The starting design is an antibody Fv that sits against a mostly helical face of its target, a YhbY-family RNA-binding protein from Gammaproteobacteria. All structures and binding outcomes here are computed rather than measured.

Target: MLSKNQIRFLKAQAHHLHPVVLIGANGISEGVDREVNRALDSHELIKVKLGNIADDIQAEMIDHIAQTHHAEFVQKIGHIAVFYRRNAEQAKIVLPKD

Starting Fv: VH: QVQLQESGPGLVKPSETLSLTCTVSGFEPSLFSIHWVRQAPGKGLEWLGVIFGSGATQYNTPFTSRLTISVDTSKNQFSLKLSSVTAADTAVYYCARTVERAFIHWGQGTLVTVSS VL: EIVLTQSPDFQSVTPKEKVTITCRASQSVSSYLHWYQQKPDQSPKLLIKHASTLESGIPSRFSGSGSGTDFTLTINSLEAEDAATYYCQQHSNQPWTFGQGTKLEIK

Co-folded model of the target and the binder:
Amino acid sequence: MLSKNQIRFLKAQAHHLHPVVLIGANGISEGVDREVNRALDSHELIKVKLGNIADDIQAEMIDHIAQTHHAEFVQKIGHIAVFYRRNAEQAKIVLPKD
Amino acid sequence: QVQLQESGPGLVKPSETLSLTCTVSGFEPSLFSIHWVRQAPGKGLEWLGVIFGSGATQYNTPFTSRLTISVDTSKNQFSLKLSSVTAADTAVYYCARTVERAFIHWGQGTLVTVSS
Amino acid sequence: EIVLTQSPDFQSVTPKEKVTITCRASQSVSSYLHWYQQKPDQSPKLLIKHASTLESGIPSRFSGSGSGTDFTLTINSLEAEDAATYYCQQHSNQPWTFGQGTKLEIK
């Protein structure tokens, strides 16, 4: 679980990112899961666009991604959710100490 | 209206596979997750695992080798299989849907007894 | 795994009394903790979500507080219908875990 300081750092790092995964109204497929996993491995910190769908379905998608990919949910801005997962073999983001 | 109902055999012999079905209505199963929770008689609640609409699963650590959770979205059915059961697996088994990670919608539960 | 330890395990209580049940987590769960009520032969029922938010339809005599590792469920004026077992549940990290339960009985 990330500390408040680490979350604040990741929010700042995410500010200029563009979504790299887009999820449609039909939800998260196996293909989308694979795409999310690849994006987390490549970038560690990603934006996912959840589409124009109901808030409870967006909340389900966020929970799905965080749990399935062992990713930390950082924030949601409108229909965009930000996730972080460290790549231990090729770390790209150095988190601040608590 | 969200509804869930567990079904399956009430008695399973040791070493065999426990097999349960959760039939759902009132929501699209491909868009929501279903959890399985059990409760041994007189004991507390134990989270077993979750399946997401994509078919992805997460299992509680002691069950990773014995537990399979699956979904058939066309039948509005989720399934639980627990292999190699012992008396310790005797419990009421619940399927449940979360809202904001809270278990709001529960089935009524089904008792499974593991006995020779 | 995050272990949730409730206190007390059992309490015999008189109607109208204030009841306090605690839940201590083995590591911080922030505010990611829910409280459930379970009556005999029934499914659990959500009372409090996210440590302190009362679920719709739950009487206002129930309240929750805490964050981090220490959480409290309070029943401000106990009614006979509140005889049940109460569970805390964390959803910060998988596996999701429950406390061992606190059984309240009416004297």

Numbering runs sequentially along each chain. In CDR-H1, heavy-chain F32 rests on target I57 and E60, while S33 hydrogen bonds to that glutamate through both backbone and side chain. CDR-H2 spreads over target I28, S29, D33, H64, Q67 and T68. Heavy-chain R101 forms a salt bridge with target D63, and light-chain Q94 hydrogen bonds to target Q67. Each variant is built on and compared with the parent, the best design so far.

Heavy-chain F52W leaves predicted binding about the same. The larger indole lies against target H64 and Q67 just as the phenyl ring does, while two nearby hydrogen bonds disappear: heavy-chain S54 to target H64, and heavy-chain Q58 to the backbone of target T68. The parent keeps its phenylalanine.

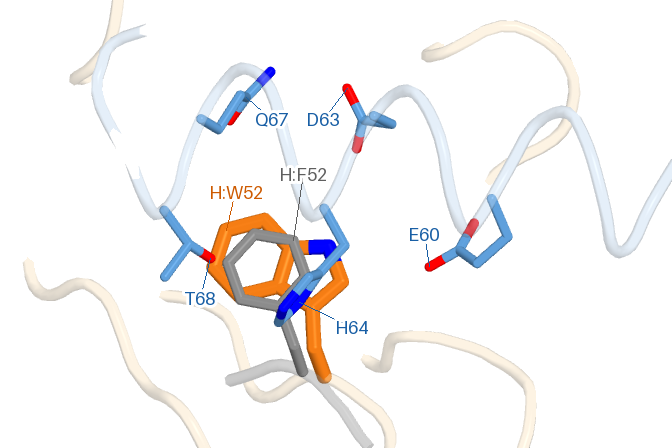
Heavy-chain F52W beside target H64 and Q67, with the old side chain gray, the new one orange and target residues blue. Each close-up shows one of several predicted models, with close polar atoms joined by dashes; only those that persist from model to model count as bonds in the text.

Heavy-chain F32N+S54K underperforms in silico. The variant cannot be placed reliably, so any explanation rests on the old contacts. Asparagine gives up the ring covering target I57 and E60, and lysine may be unable to reproduce the serine's hydrogen bonds to target D33 and H64. Either could be responsible.

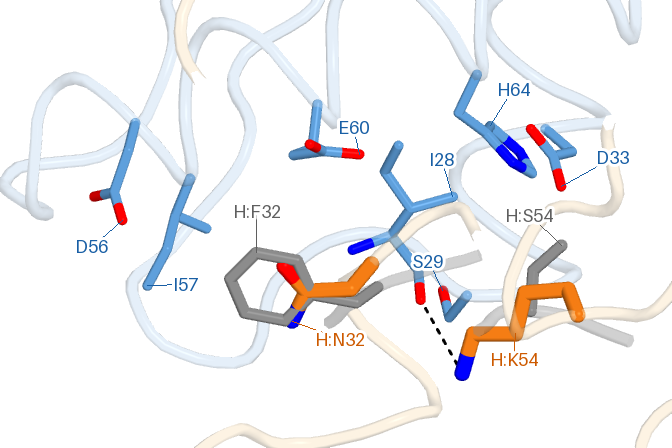
Heavy-chain F32N and S54K with target D33, I57, E60 and H64.

Heavy-chain R101G + light-chain Q94R is a predicted loss, again without a dependable structure. Glycine cannot form the salt bridge to target D63, and arginine puts a longer, charged group in place of a neutral partner for target Q67. The two effects cannot be separated here.

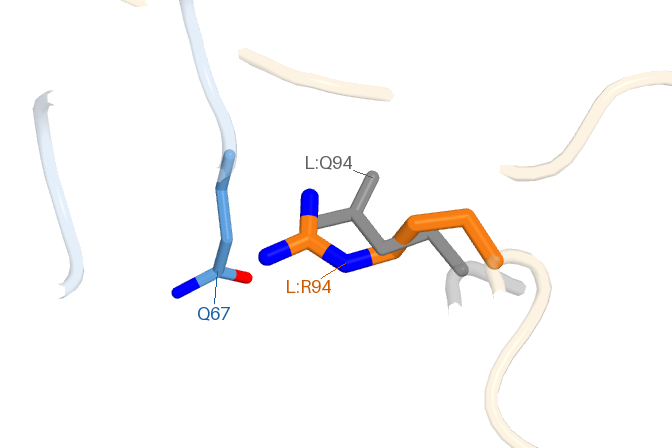
Light-chain Q94R near target Q67, with the variant laid onto the parent's pose.

Heavy-chain V99L + light-chain H91G is predicted to improve binding greatly. The valine has no steady contact, but leucine, one carbon longer, reaches target D56. Light-chain position 91 makes no steady contact either way, so any contribution is probably indirect, perhaps through room for the neighboring loops. Neither mutation can be credited alone. Although heavy-chain Q58 loses its hydrogen bond to the backbone of target T68, this variant becomes the parent.

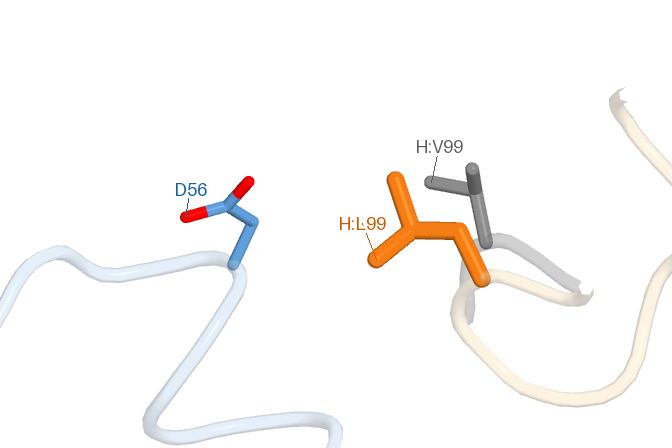
Heavy-chain V99L next to target D56.

With heavy-chain S54Y, the design outperforms its parent in silico. Serine touches target I28 and S29 and hydrogen bonds to D33, H64 and the I28 backbone. Of those bonds, tyrosine keeps only the one to D33, but its ring lies across target I28, S29, E30 and D33. Broader coverage with a hydroxyl still available plausibly explains the gain. Heavy-chain F52 also trades target Q67 for I28 and E60, and the light-chain S92 backbone bonds to target Q67. The tyrosine is carried forward.

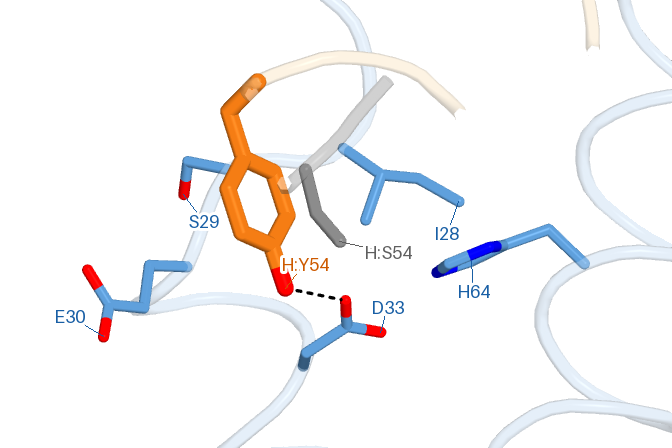
Heavy-chain S54Y among target I28, S29, E30, D33 and H64.

Heavy-chain F52S+T98R + light-chain Q94S is far less likely to bind, by the model, and no clear binding arrangement emerges. The serines remove a ring that touches target I28, E60 and H64 and shorten a side chain that meets target Q67. Arginine adds bulk where threonine only grazes target E60. Lost packing and crowding are both plausible.

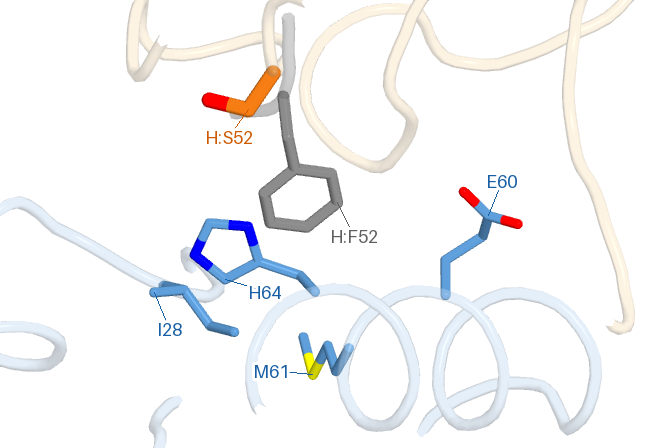
Heavy-chain F52S, overlaid on the parent's pose, with target I28, E60, M61 and H64.

Heavy-chain A56I is predicted to impair binding. Alanine just brushes target D33 and H64. Isoleucine makes firmer contact with the histidine, but heavy-chain Y54 stops packing against target D33. In this parent, the branched side chain may cost its neighbor more than it adds.

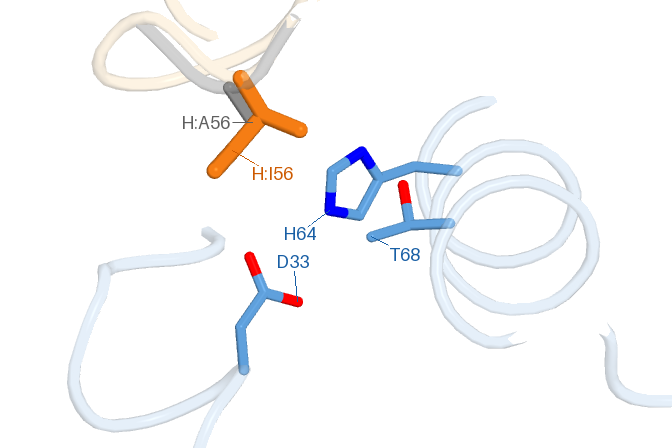
Heavy-chain A56I near target D33, H64 and T68.

Heavy-chain R101G alone brings a large predicted loss. The arginine both lies against target D63 and pairs with its charge, and without it no trustworthy complex is found. This suggests that the salt bridge is an anchor, although glycine may also loosen CDR-H3.

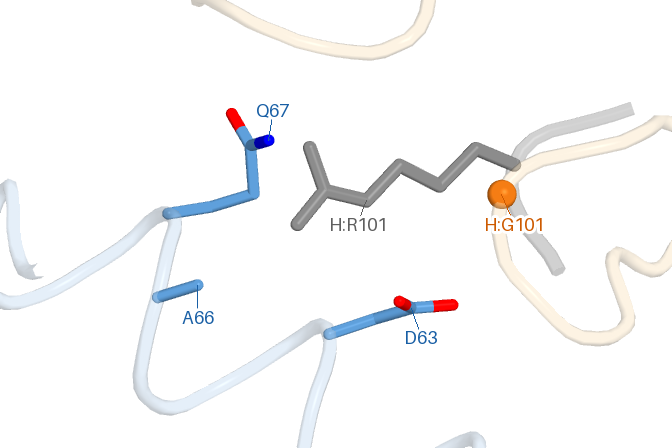
Heavy-chain R101G with target D63, A66 and Q67.

Heavy-chain R97Y + light-chain S92M underperforms badly in silico, and its placement is uncertain. In the parent, the arginine only skims target D56 and the serine bonds to target Q67 through its backbone, so direct contacts explain little. Losing a positive charge near an acidic surface could matter, as could methionine's bulk.

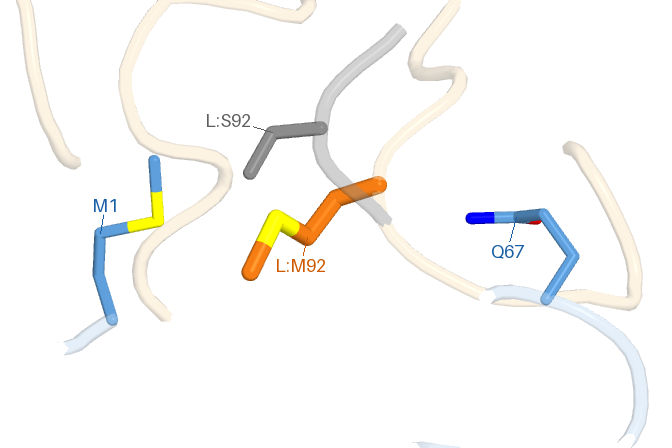
Light-chain S92M with target M1 and Q67.

Heavy-chain S33K is predicted to impair binding severely. Lysine might seem a natural partner for target E60, but it settles against target H64, and both of the serine's hydrogen bonds to the glutamate vanish. Heavy-chain F32 also leaves target D56, and light-chain Q94 no longer packs against target Q67. New contacts from heavy-chain L99 and E100 to target E60 do not compensate. Fit seems to matter more here than opposite charge.

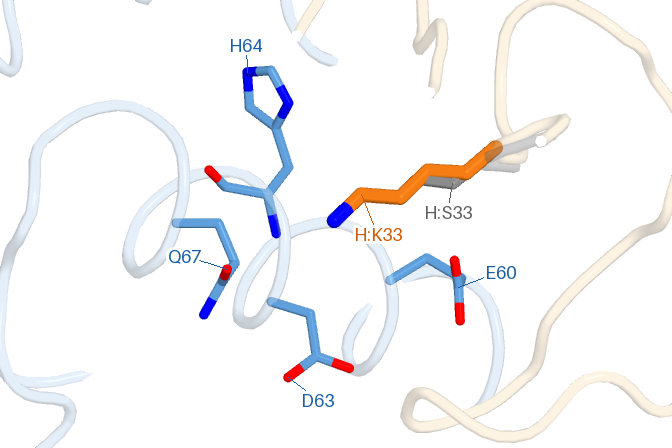
Heavy-chain S33K with target E60, D63, H64 and Q67.

Heavy-chain E28S+F52W+A56I gives a predicted gain and becomes the parent. Where phenylalanine touches target I28, E60 and H64, tryptophan lies along D63, H64 and Q67. The isoleucine makes only glancing contact, and heavy-chain position 28 has no steady contact before or after. Elsewhere, heavy-chain Q58 gains a hydrogen bond to target T68, heavy-chain R97 forms a salt bridge with target D56, and light-chain S28 meets target M1.

F52W alone is neutral in the starting design and A56I alone is a predicted loss, so their effects may depend on their neighbors. Alternatively, E28S may help by removing a negative charge from a binder facing an acidic site. No variant distinguishes these explanations.

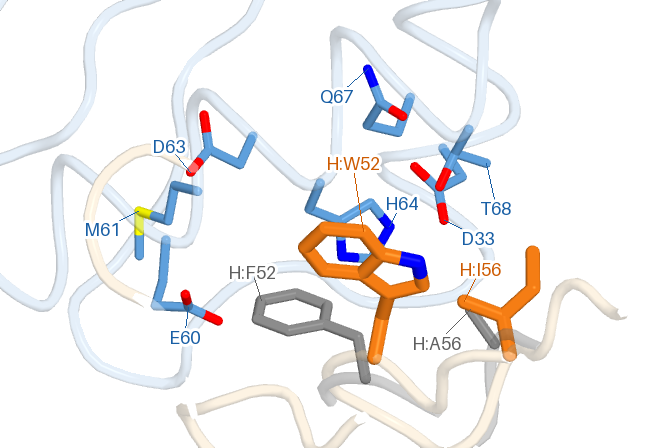
Heavy-chain F52W and A56I with target D33, D63, H64, Q67 and T68.

Heavy-chain F32K + light-chain Q94K produces a large predicted loss. The new contacts look attractive: the heavy-chain lysine forms a salt bridge with target D56, and the light-chain lysine adds a hydrogen bond to target Q67. However, the ring's contact with target I57 is gone and the Fv shifts, taking heavy-chain W52 off target D63 and heavy-chain Y54 off target S29 and E30. The polar gains apparently cannot repay the lost packing.

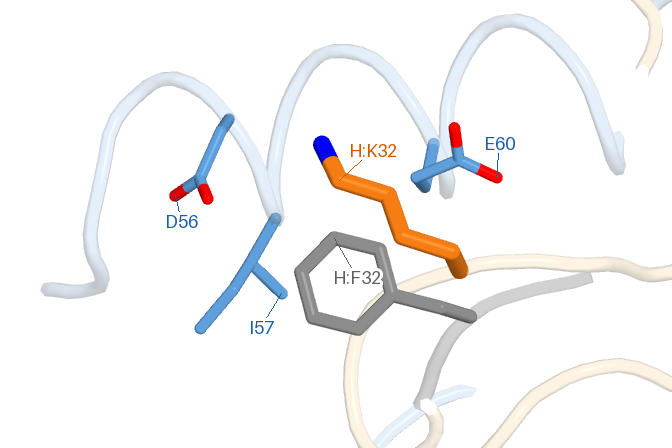
Heavy-chain F32K beside target D56, I57 and E60.

By the model, heavy-chain W52L+Y54K is much less likely to bind. No reliable complex is available, but both CDR-H2 rings are gone, one from target D63, H64 and Q67 and the other from the patch around target I28 and D33. Leucine and lysine probably cannot replace those broad, flat surfaces.

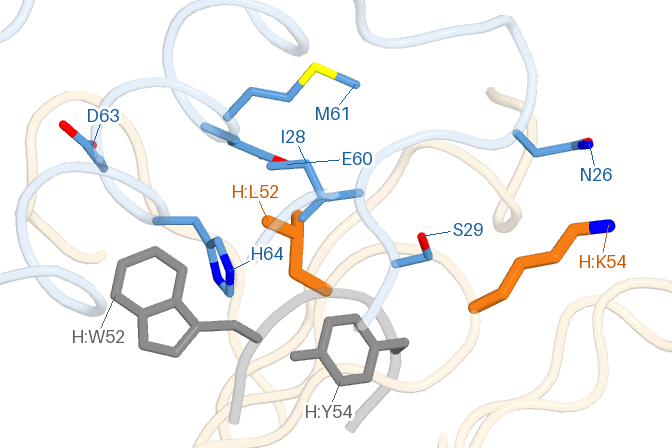
Heavy-chain W52L and Y54K with target I28, S29, D63 and H64.

Heavy-chain S33D falls far short of the parent in silico and cannot be positioned with confidence. Serine's hydroxyl can donate a hydrogen bond to target E60, whereas aspartate would set one carboxylate against another. Taken with the lysine result, this suggests a need for a small, neutral donor.

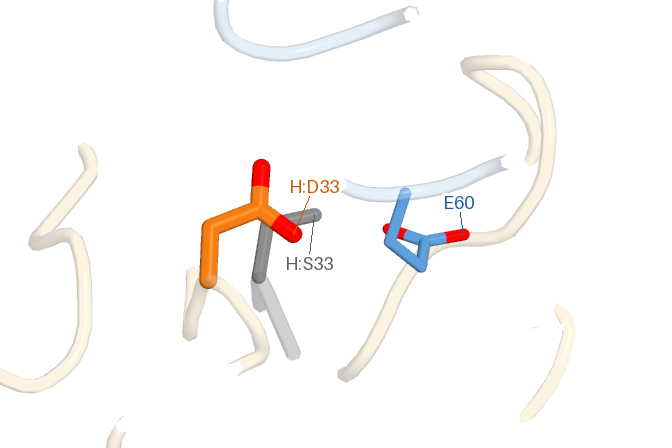
Heavy-chain S33D next to target E60.

For heavy-chain S33N+Y54N + light-chain G91L, the predicted loss is large, and the binding arrangement is unresolved. The variant enlarges the partner of target E60, removes the ring over target I28, S29, E30 and D33, and adds bulk where glycine hardly reaches target Q67. Any of these could contribute.

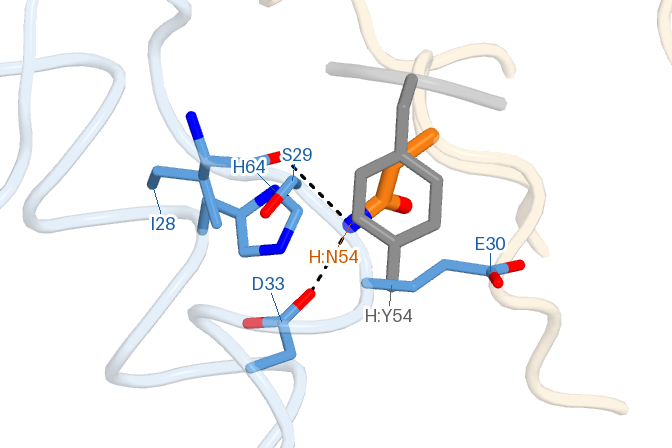
Heavy-chain Y54N with target I28, S29, E30, D33 and H64.

The best design overall carries heavy-chain E28S+F52W+S54Y+A56I+V99L and light-chain H91G. It far outperforms the start in silico, and its interface is predicted with confidence.

Final Fv: VH: QVQLQESGPGLVKPSETLSLTCTVSGFSPSLFSIHWVRQAPGKGLEWLGVIWGYGITQYNTPFTSRLTISVDTSKNQFSLKLSSVTAADTAVYYCARTLERAFIHWGQGTLVTVSS VL: EIVLTQSPDFQSVTPKEKVTITCRASQSVSSYLHWYQQKPDQSPKLLIKHASTLESGIPSRFSGSGSGTDFTLTINSLEAEDAATYYCQQGSNQPWTFGQGTKLEIK

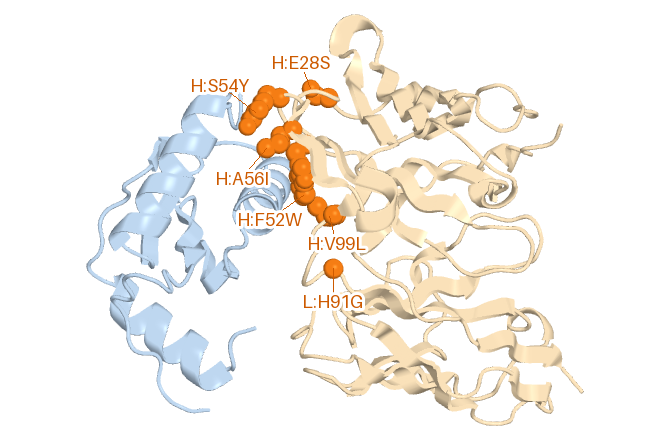
The final complex, with the target pale blue, the binder pale orange and side chains that differ from the start as orange spheres.

Against this target, the predictions favor aromatic coverage combined with well-placed partners for its acidic residues. On the heavy chain, the clearest single-mutation evidence supports a small hydrogen-bonding serine at 33 for target E60, arginine at 101 for target D63, and tyrosine at 54 for target I28, S29, E30 and D33. Combined variants also point to a ring at heavy-chain 32 over target I57, another at 52 over target H64, and heavy-chain L99 and R97 beside target D56. In the favored design, light-chain S92, Q94 and W96 gather around target Q67, with glycine at light-chain 91.

The predictions disfavor either charge at heavy-chain 33, removing the arginine at 101, and combinations that swap the interface rings for small or charged side chains. Extra bulk at heavy-chain 56 is best judged together with its neighbors. Acidic as this site is, every variant that introduces a lysine or arginine is predicted to bind less well, so positive charge appears to be no substitute for fit.